# Substitutions in an antibody Fv designed against Tctex-1

The starting design was an antibody Fv modelled against a mostly helical surface of Tctex-1 from Kickxellaceae. No binding was measured, and every structure and outcome described here came from computational prediction.

Target sequence, possibly one domain of the protein: MSAATKGSSTEKVYKHLKAAVDLAIGNGEYHHGLLPELHTNIVSYAMKKLAAMRASATKAIVTCTIVQNTGAGFHIGNATRWDESADSMVTYKFTNAALTIIVTAYLVSC

Starting design: VH: QVQLVQSGAEVKKPGASVKVSCKAFGYTFTDYMIHWVRQAPGQGLEWVGWIAPNNGATRYAQKFQGRVTMTRDTSISTAYMELSRLRSDDTAVYYCARIDLTLPDYLDSWGQGTMVTVSS VL: DIQMTQSPSSVSASVGDRVTIACQASQYINDDLNWYQQRPGKAPQLLIYAASNLYSGVPSRFSGSGSGTDFTLTINSLQPEDFATYYCQQTYTTLLTFGGGTKLEIK

Backbone model:
């Protein structure tokens, strides 16, 4: 995957992460007992769309963090050691008054 | 073989409601988004909204917000679109169409369309 | 909302002609642009996805090009079955929008 193709693919990945949240979020209220379903729906949609985009021999990892906005704060981070010309990471952050959702996709050439 | 089969034509008076069904055959219903698109006689295609059959999530075009409700019954692989407070300018053919969640975003299979006529 | 503008609204052409149809998005949409054909009395059918990819079973005389905001559908060597209405459609967001259509008529 060339750098130019990687840039265009990165925009498509972002679109898919945003759509994954949009499809799953409903009215955007926080319901503790429904979080596993919300999480599963987001990851499942994202993974299906990423699979449709795949060049052969590429693997995908999708993470999804859902946090109630209570004022308590939180921090998450990541680190990678990989091939910058072939591997990519895309993050989408959704937030409203009730909750924050952070979805990250890693696309790794093997 | 993949097929979307819609309910038959409807004739309604202004102020009434209509509910159009779209039954899926030949594929796993919950793997596809269902979009509803309408076309007034002699006019172009107009997007109404979508439903995600796996969880029932919906989004509607602003024009239809408050008048349209999309639902589904996964046990019979059927999606529904209900439009209330009908007006004469709601006269159109209403299509259901699907987007495969594992492929690029396009409407790859369309129902045959349901003519809804709203007349006094 | 992303508005899609098609031109021309209609075109008259003869069998064997080459026709181009333009579609312009009101904002950047990458290559997230599809083309559909609709014959009279029928549901639309997909021709081109992601601006330039030919859908399975679509004749090679159809081609698409463009990215960003400006897109083109080209039909080389028109056949009688190509006289129909053509729609572009963005899928950059889940809130889909269609162009106004281009009716291709036999001269």
């Amino acid at each position: 995957m060339s750098a130019a193709t990687k840039g265009s693919s990165t925009e498509k990945v972002y679109k898919h992460l945003k759509a994954a949240v949009d499809l799953a979020i409903g009215n955007g209220e926080y319901h503790h007992g429904l979080l596993p379903e919300l999480h599963t729906n987001i990851v499942s949609y994202a993974m299906k769309k990423l699979a449709a985009m795949r060049a052969s021999a590429t693997k995908a990892i999708v993470t999804c963090t859902i946090v109630q906005n209570t004022g308590a704060g939180f921090h998450i981070g990541n680190a990678t050691r990989w091939d910058e010309s072939a591997d990519s990471m895309v993050t989408y952050k959704f937030t409203n008054a009730a909750l924050t959702i952070i979805v990250t996709a890693y696309l790794v050439s093997c | 073989q993949v097929q979307l089969v819609q309910s038959g034509a409807e004739v309604k008076k202004p102020g009434a409601s209509v509910k159009v069904s779209c039954k899926a055959f030949g594929y796993t219903f919950t793997d596809y988004m269902i979009h509803w698109v309408r076309q007034a006689p002699g006019q172009g295609l107009e997007w109404v909204g979508w439903i995600a059959p796996n969880n029932g999530a919906t989004r509607y075009a602003q024009k239809f917000q408050g008048r349209v409700t999309m639902t589904r019954d996964t046990s019979i692989s059927t999606a529904y679109m209900e439009l209330s407070r009908l007006r004469s300018d709601d006269t159109a053919v209403y299509y259901c169409a699907r987007i495969d969640l594992t492929l690029p975003d396009y409407l790859d299979s369309w129902g045959q369309g349901t003519m809804v006529t709203v007349s006094s | 909302d992303i508005q899609m503008t098609q031109s021309p609204s209609s075109v008259s052409a003869s069998v064997g002609d080459r026709v181009t149809i333009a579609c312009q998005a009101s904002q950047y949409i990458n290559d997230d642009l599809n083309w559909y054909q609709q014959r009279p009395g029928k549901a639309p059918q997909l021709l081109i996805y992601a601006a330039s990819n030919l859908y399975s079973g679509v004749p090679s005389r159809f081609s698409g090009s463009g990215s960003g905001t400006d897109f083109t559908l080209t039909i080389n060597s028109l056949q009688p079955e190509d006289f129909a209405t053509y729609y572009c459609q963005q899928t950059y967001t889940t809130l889909l929008t269609f162009g106004g259509g281009t009716k291709l008529e036999i001269k």

Binder residues carry H: for the heavy chain or L: for the light chain, while target residues have no prefix. Numbering is sequential along each chain.

The light chain supplied largely polar contacts. L:Tyr28 and L:Asn30 hydrogen-bonded to Glu11, L:Asp31 paired with Lys12, and L:Asp32 bridged Lys12 and Lys15. The L:Thr91 backbone also bonded to Lys15, and L:Thr94 met Ala19 and Asp22.

On the heavy chain, H:Met33 and H:Trp50 lay against Leu23, H:Asn55 touched Asn41, H:Arg59 paired with Asp22, and H:Asp31 with Lys48. CDR-H3 ran along Tyr45, Lys48 and Lys49, with H:Asp105 forming salt bridges to both Lys15 and Lys49.

## 1. H:leucine 101 to glutamine

Our calculations indicated that changing H:leucine 101 to glutamine disfavored complex formation. In the parent sequence, this CDR-H3 leucine rested against Tyr45 and Lys48. The mutant could not be placed reliably, but a polar amide was probably a poorer partner for an aromatic ring and the hydrocarbon stem of a lysine.

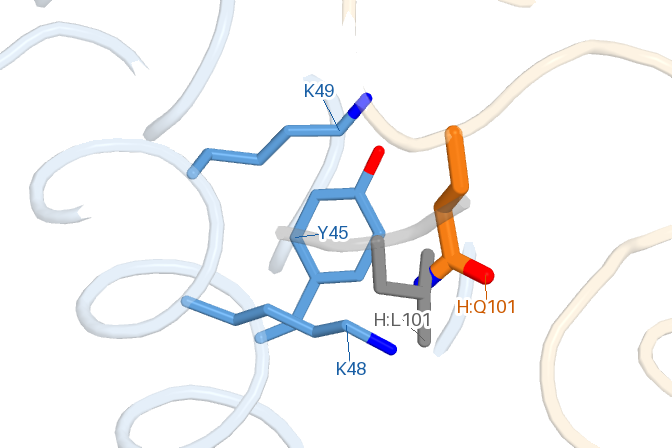
H:leucine 101 to glutamine, with the old side chain in gray, the new one in orange, and target Tyr45, Lys48 and Lys49 in blue. The close-ups each come from a single predicted structure, whose polar contacts are dashed; a bond that most other predictions lack is treated as absent in the text.

## 2. H:isoleucine 99 to glutamate

The H:isoleucine 99 to glutamate change seemed to hurt predicted binding. The isoleucine, at the base of CDR-H3, only grazed Lys49. An acid might have paired with that lysine, but no dependable complex emerged. Possibly the isoleucine supported the loop in a way that a charged side chain could not.

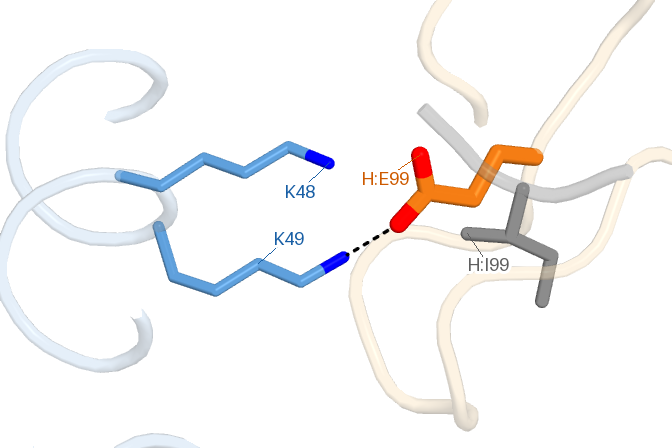
H:isoleucine 99 to glutamate, with target Lys48 and Lys49.

## 3. L:aspartate 32 to arginine

For this binder, changing L:aspartate 32 to arginine hindered modelled binding. The CDR-L1 aspartate had formed salt bridges with both Lys12 and Lys15. The mutant's placement was uncertain, although reversing the charge would presumably have turned attraction to those lysines into repulsion, besides adding bulk.

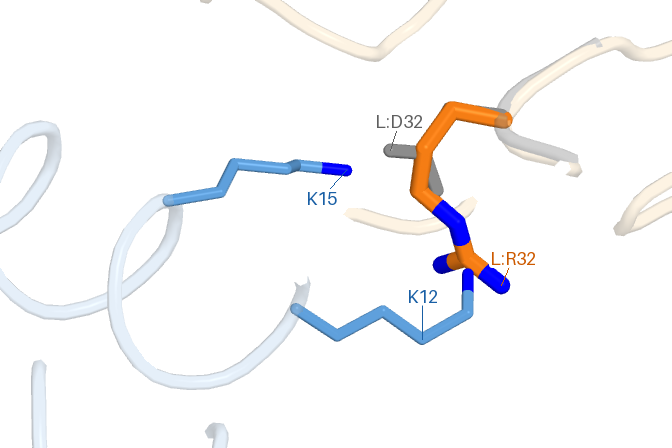
L:aspartate 32 to arginine, overlaid on the parent's pose beside target Lys12 and Lys15.

## 4. H:aspartate 100 to phenylalanine

With H:aspartate 100 changed to phenylalanine, binding was expected to decrease relative to the parent sequence. This CDR-H3 residue had bonded to Lys49 through its backbone, which phenylalanine could in principle also do. With no trustworthy geometry for the mutant, the cause remained open: the ring may have disturbed the loop, or the negative charge may have mattered near so many lysines.

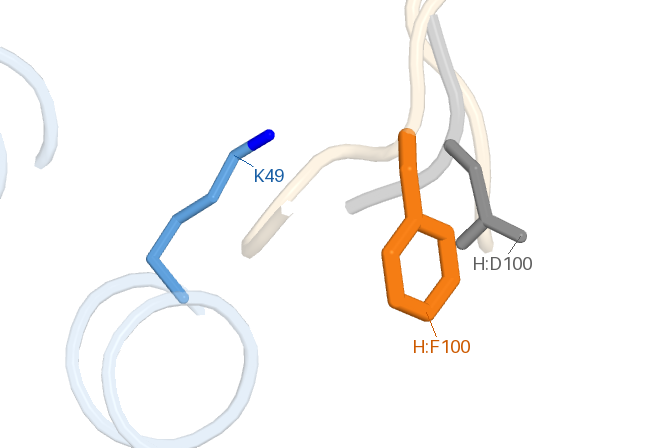
H:aspartate 100 to phenylalanine, overlaid on the parent's pose beside target Lys49.

## 5. L:threonine 94 to histidine

In our computational screen, L:threonine 94 to histidine was predicted to weaken binding. The CDR-L3 threonine had done two jobs, touching Ala19 and hydrogen-bonding to Asp22. The mutant gave no convincing arrangement, and the larger imidazole probably fitted poorly where a compact methyl and hydroxyl had served.

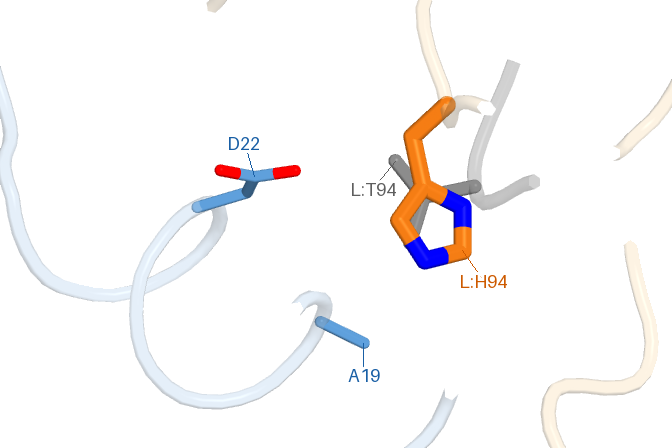
L:threonine 94 to histidine, with target Ala19 and Asp22.

## 6. H:leucine 101 to lysine

The calculations indicated that changing H:leucine 101 to lysine made complex formation less favorable. Lysine had methylenes to offer Tyr45 and Lys48, but also brought a positive charge toward a basic patch, and its position was unresolved. Together with the glutamine mutant, this suggested a preference for a nonpolar side chain here.

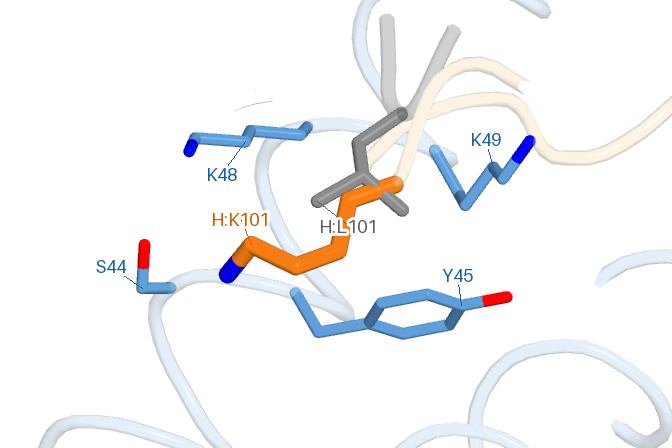
H:leucine 101 to lysine, overlaid on the parent's pose beside target Ser44, Tyr45, Lys48 and Lys49.

## 7. H:alanine 52 to valine

The H:alanine 52 to valine change seemed to help predicted binding. Alanine in CDR-H2 had scarcely reached Leu23, whereas valine sat against it. The two extra methyl groups probably filled out the hydrophobic surface that H:Met33 and H:Trp50 already presented to this leucine. The mutant became the parent sequence.

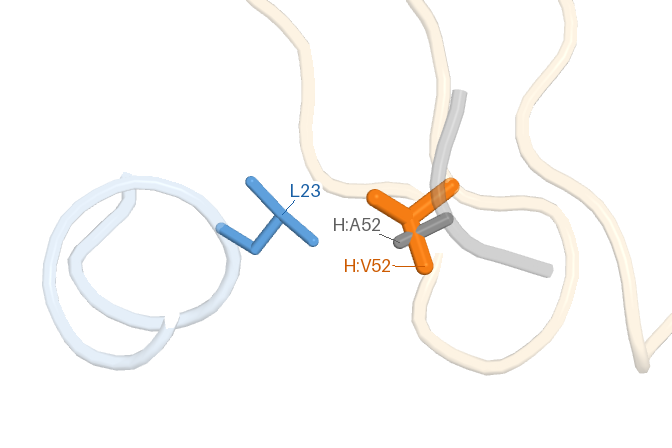
H:alanine 52 to valine, with target Leu23.

## 8. H:threonine 102 to alanine

For this binder, changing H:threonine 102 to alanine aided modelled binding. Both residues lay against Lys48 from CDR-H3, so the contacts alone did not explain the gain. A smaller side chain, with no hydroxyl to strip of water, may have settled more easily against the helix. H:Ala102 was carried forward alongside H:Val52.

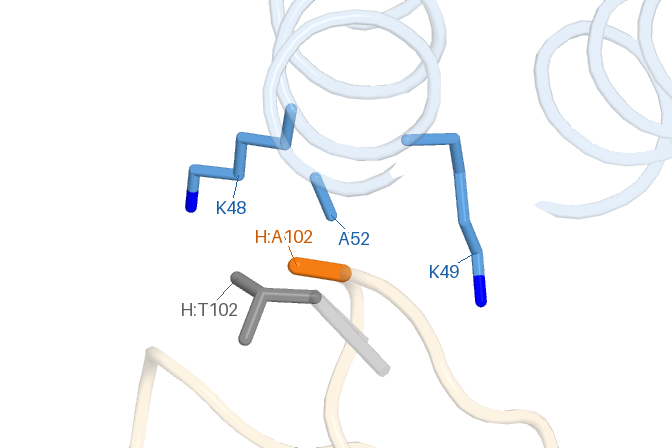
H:threonine 102 to alanine, with target Lys48, Lys49 and Ala52.

## 9. H:alanine 102 to aspartate

Once H:alanine 102 was changed to aspartate, binding was expected to fall far below that of the parent sequence. Yet aspartate kept the contact with Lys48 and added a salt bridge to it. The cost of desolvating a carboxylate may have outweighed the ion pair, which would also fit alanine's advantage over polar threonine. The alanine stayed.

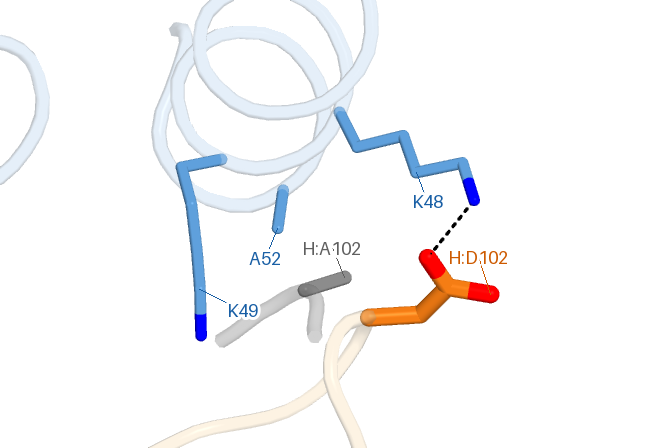
H:alanine 102 to aspartate, with target Lys48, Lys49 and Ala52.

## 10. L:tyrosine 28 to histidine

In the screen, L:tyrosine 28 to histidine was predicted to weaken binding. The CDR-L1 tyrosine had hydrogen-bonded to Glu11, which histidine merely brushed. Although imidazole can also donate a hydrogen bond, it apparently lacked the reach of the longer phenolic side chain.

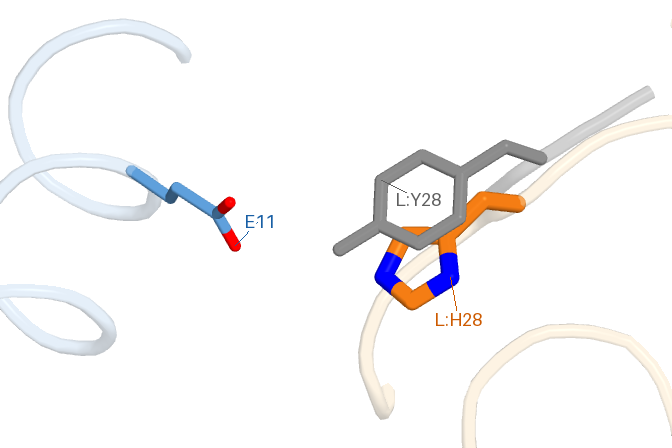
L:tyrosine 28 to histidine, with target Glu11.

## 11. L:aspartate 32 to glutamine

Our calculations indicated that changing L:aspartate 32 to glutamine strongly disfavored complex formation. Glutamine still lay along Lys15 and hydrogen-bonded to it, but the salt bridges to Lys12 and Lys15 were gone. A neutral amide seemed a poor replacement for a charge shared between two lysines.

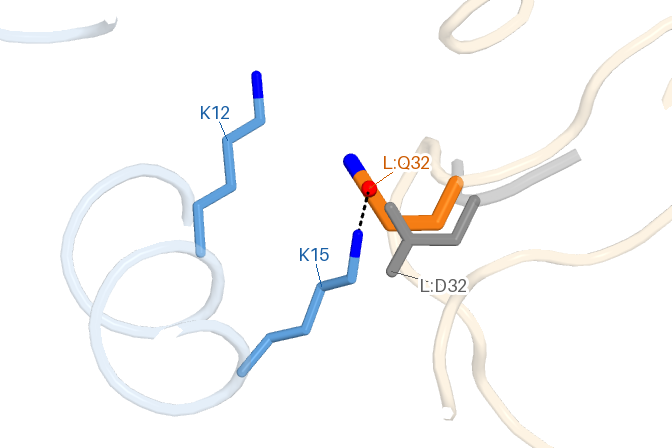
L:aspartate 32 to glutamine, with target Lys12 and Lys15.

## 12. H:asparagine 54 to phenylalanine

The H:asparagine 54 to phenylalanine change appeared to hurt computed binding. In the current parent, this CDR-H2 asparagine hydrogen-bonded to Tyr45. Phenylalanine leaned on Asn41 instead, while H:Arg59 gained a hydrogen bond to the Asp22 backbone. Those contacts apparently did not compensate for the lost bond, perhaps because polar Asn41 offered the ring little hydrophobic surface.

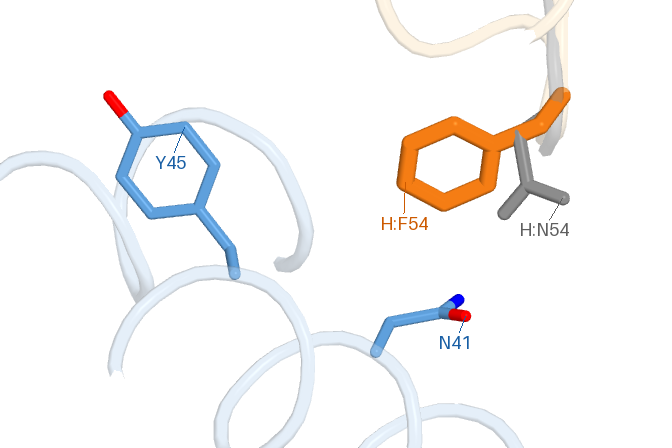
H:asparagine 54 to phenylalanine, with target Asn41 and Tyr45.

## 13. L:aspartate 31 to tryptophan

For this binder, changing L:aspartate 31 to tryptophan severely hindered predicted binding. The CDR-L1 aspartate had formed a salt bridge with Lys12, which an indole could not reproduce. The mutant's orientation on the target was unclear, so lost charge and added bulk both remained plausible causes.

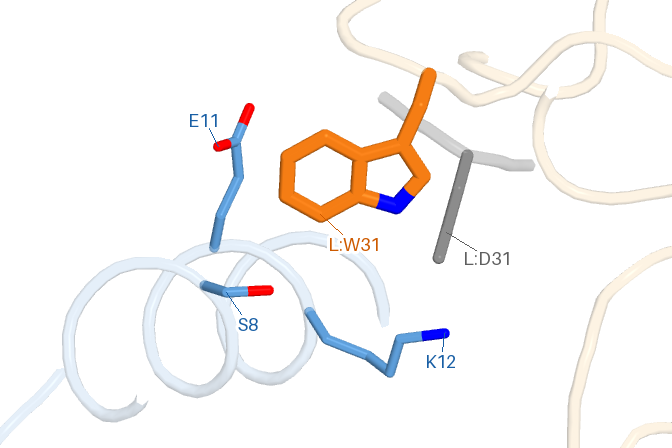
L:aspartate 31 to tryptophan, with target Ser8, Glu11 and Lys12.

## 14. H:alanine 57 to threonine

With H:alanine 57 changed to threonine, binding was expected to stay about level with the parent sequence. The CDR-H2 alanine had made only glancing contact with Leu23 and Gly26. Threonine pressed against Leu23 and hydrogen-bonded to its backbone, and H:Arg59 gained a bond to the Asp22 backbone. The new bonds may simply have replaced bonds to water, and alanine was retained.

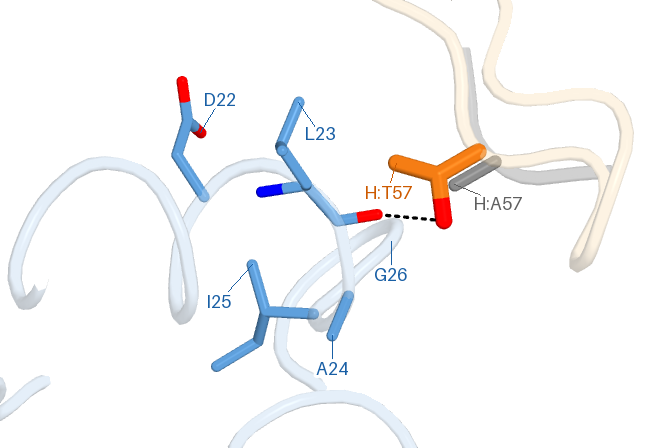
H:alanine 57 to threonine, with target residues Asp22 through Gly26.

## 15. L:aspartate 32 to glutamate

In our screen, L:aspartate 32 to glutamate was predicted to weaken binding greatly. The charge was preserved, yet the complex could no longer be modelled with confidence. One extra methylene probably displaced the carboxylate from its position between Lys12 and Lys15. Arginine and glutamine were also longer than aspartate, so length may have mattered alongside charge.

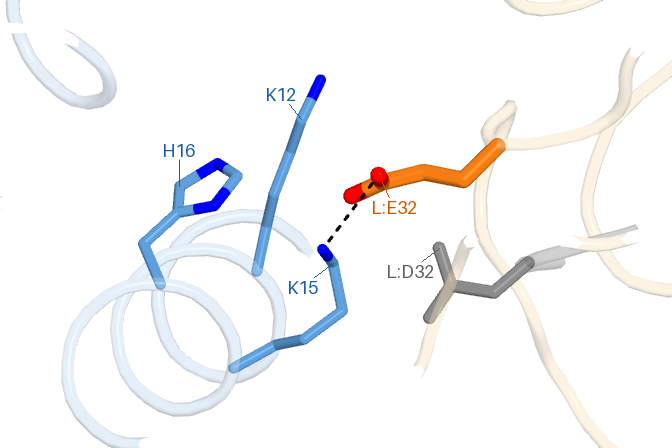
L:aspartate 32 to glutamate, with target Lys12, Lys15 and His16.

## 16. H:leucine 103 to glycine

Our calculations indicated that changing H:leucine 103 to glycine favored complex formation. In the parent sequence, this CDR-H3 leucine only skimmed target Lys49 and Ala52. Glycine made a backbone hydrogen bond to Lys49, as leucine had in the starting design. Removing the side chain may have let the loop approach more comfortably, and the substitution was kept.

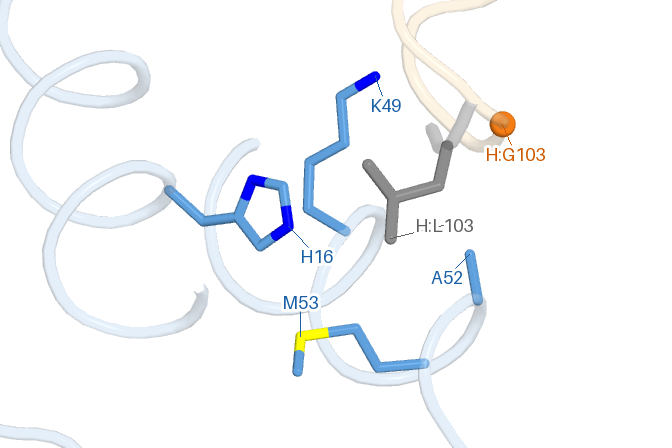
H:leucine 103 to glycine, with target His16, Lys49, Ala52 and Met53.

## The resulting design

The best design combined H:alanine 52 to valine, H:threonine 102 to alanine and H:leucine 103 to glycine. It ranked far above the start in predicted binding, and its interface was modelled with confidence.

Final sequence: VH: QVQLVQSGAEVKKPGASVKVSCKAFGYTFTDYMIHWVRQAPGQGLEWVGWIVPNNGATRYAQKFQGRVTMTRDTSISTAYMELSRLRSDDTAVYYCARIDLAGPDYLDSWGQGTMVTVSS VL: DIQMTQSPSSVSASVGDRVTIACQASQYINDDLNWYQQRPGKAPQLLIYAASNLYSGVPSRFSGSGSGTDFTLTINSLQPEDFATYYCQQTYTTLLTFGGGTKLEIK

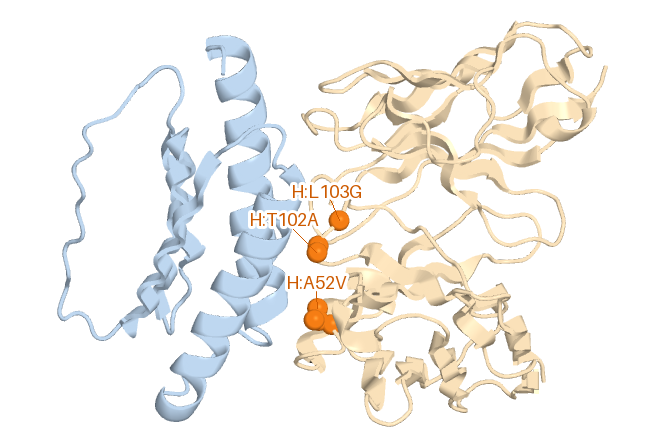
The whole final complex, with the target in pale blue, the binder in pale orange and the side chains that differ from the start as orange spheres.

## What this target wants from a binder

The predictions favored acidic side chains facing the target's lysines: L:Asp31 at Lys12, and L:Asp32 between Lys12 and Lys15, where even glutamate fared badly. H:Asp105 linked Lys15 and Lys49, although it was never varied. Nearby, they preferred a long hydrogen-bond donor, L:Tyr28, for Glu11 and a compact one, L:Thr94, for Asp22.

Around Leu23, the favored surface was hydrophobic, with H:Val52 joining H:Met33 and H:Trp50, bordered by polar contacts from H:Asn55 and H:Arg59. Against Lys48 and Lys49, the predictions favored small residues, H:Ala102 and H:Gly103, with the backbones of H:Asp100 and H:Gly103 bonding to Lys49. Nonpolar H:Ile99 and H:Leu101 were preferred to the replacements tried, although neither was among the final model's main contacts.

The changes to avoid, by these predictions, were lengthening or neutralizing the CDR-L1 aspartates, putting polar or charged groups at H:99, H:101 or H:102, and introducing bulky rings at H:54, H:100, L:31 or L:94. An added salt bridge or hydrogen bond was not enough by itself to improve computed binding.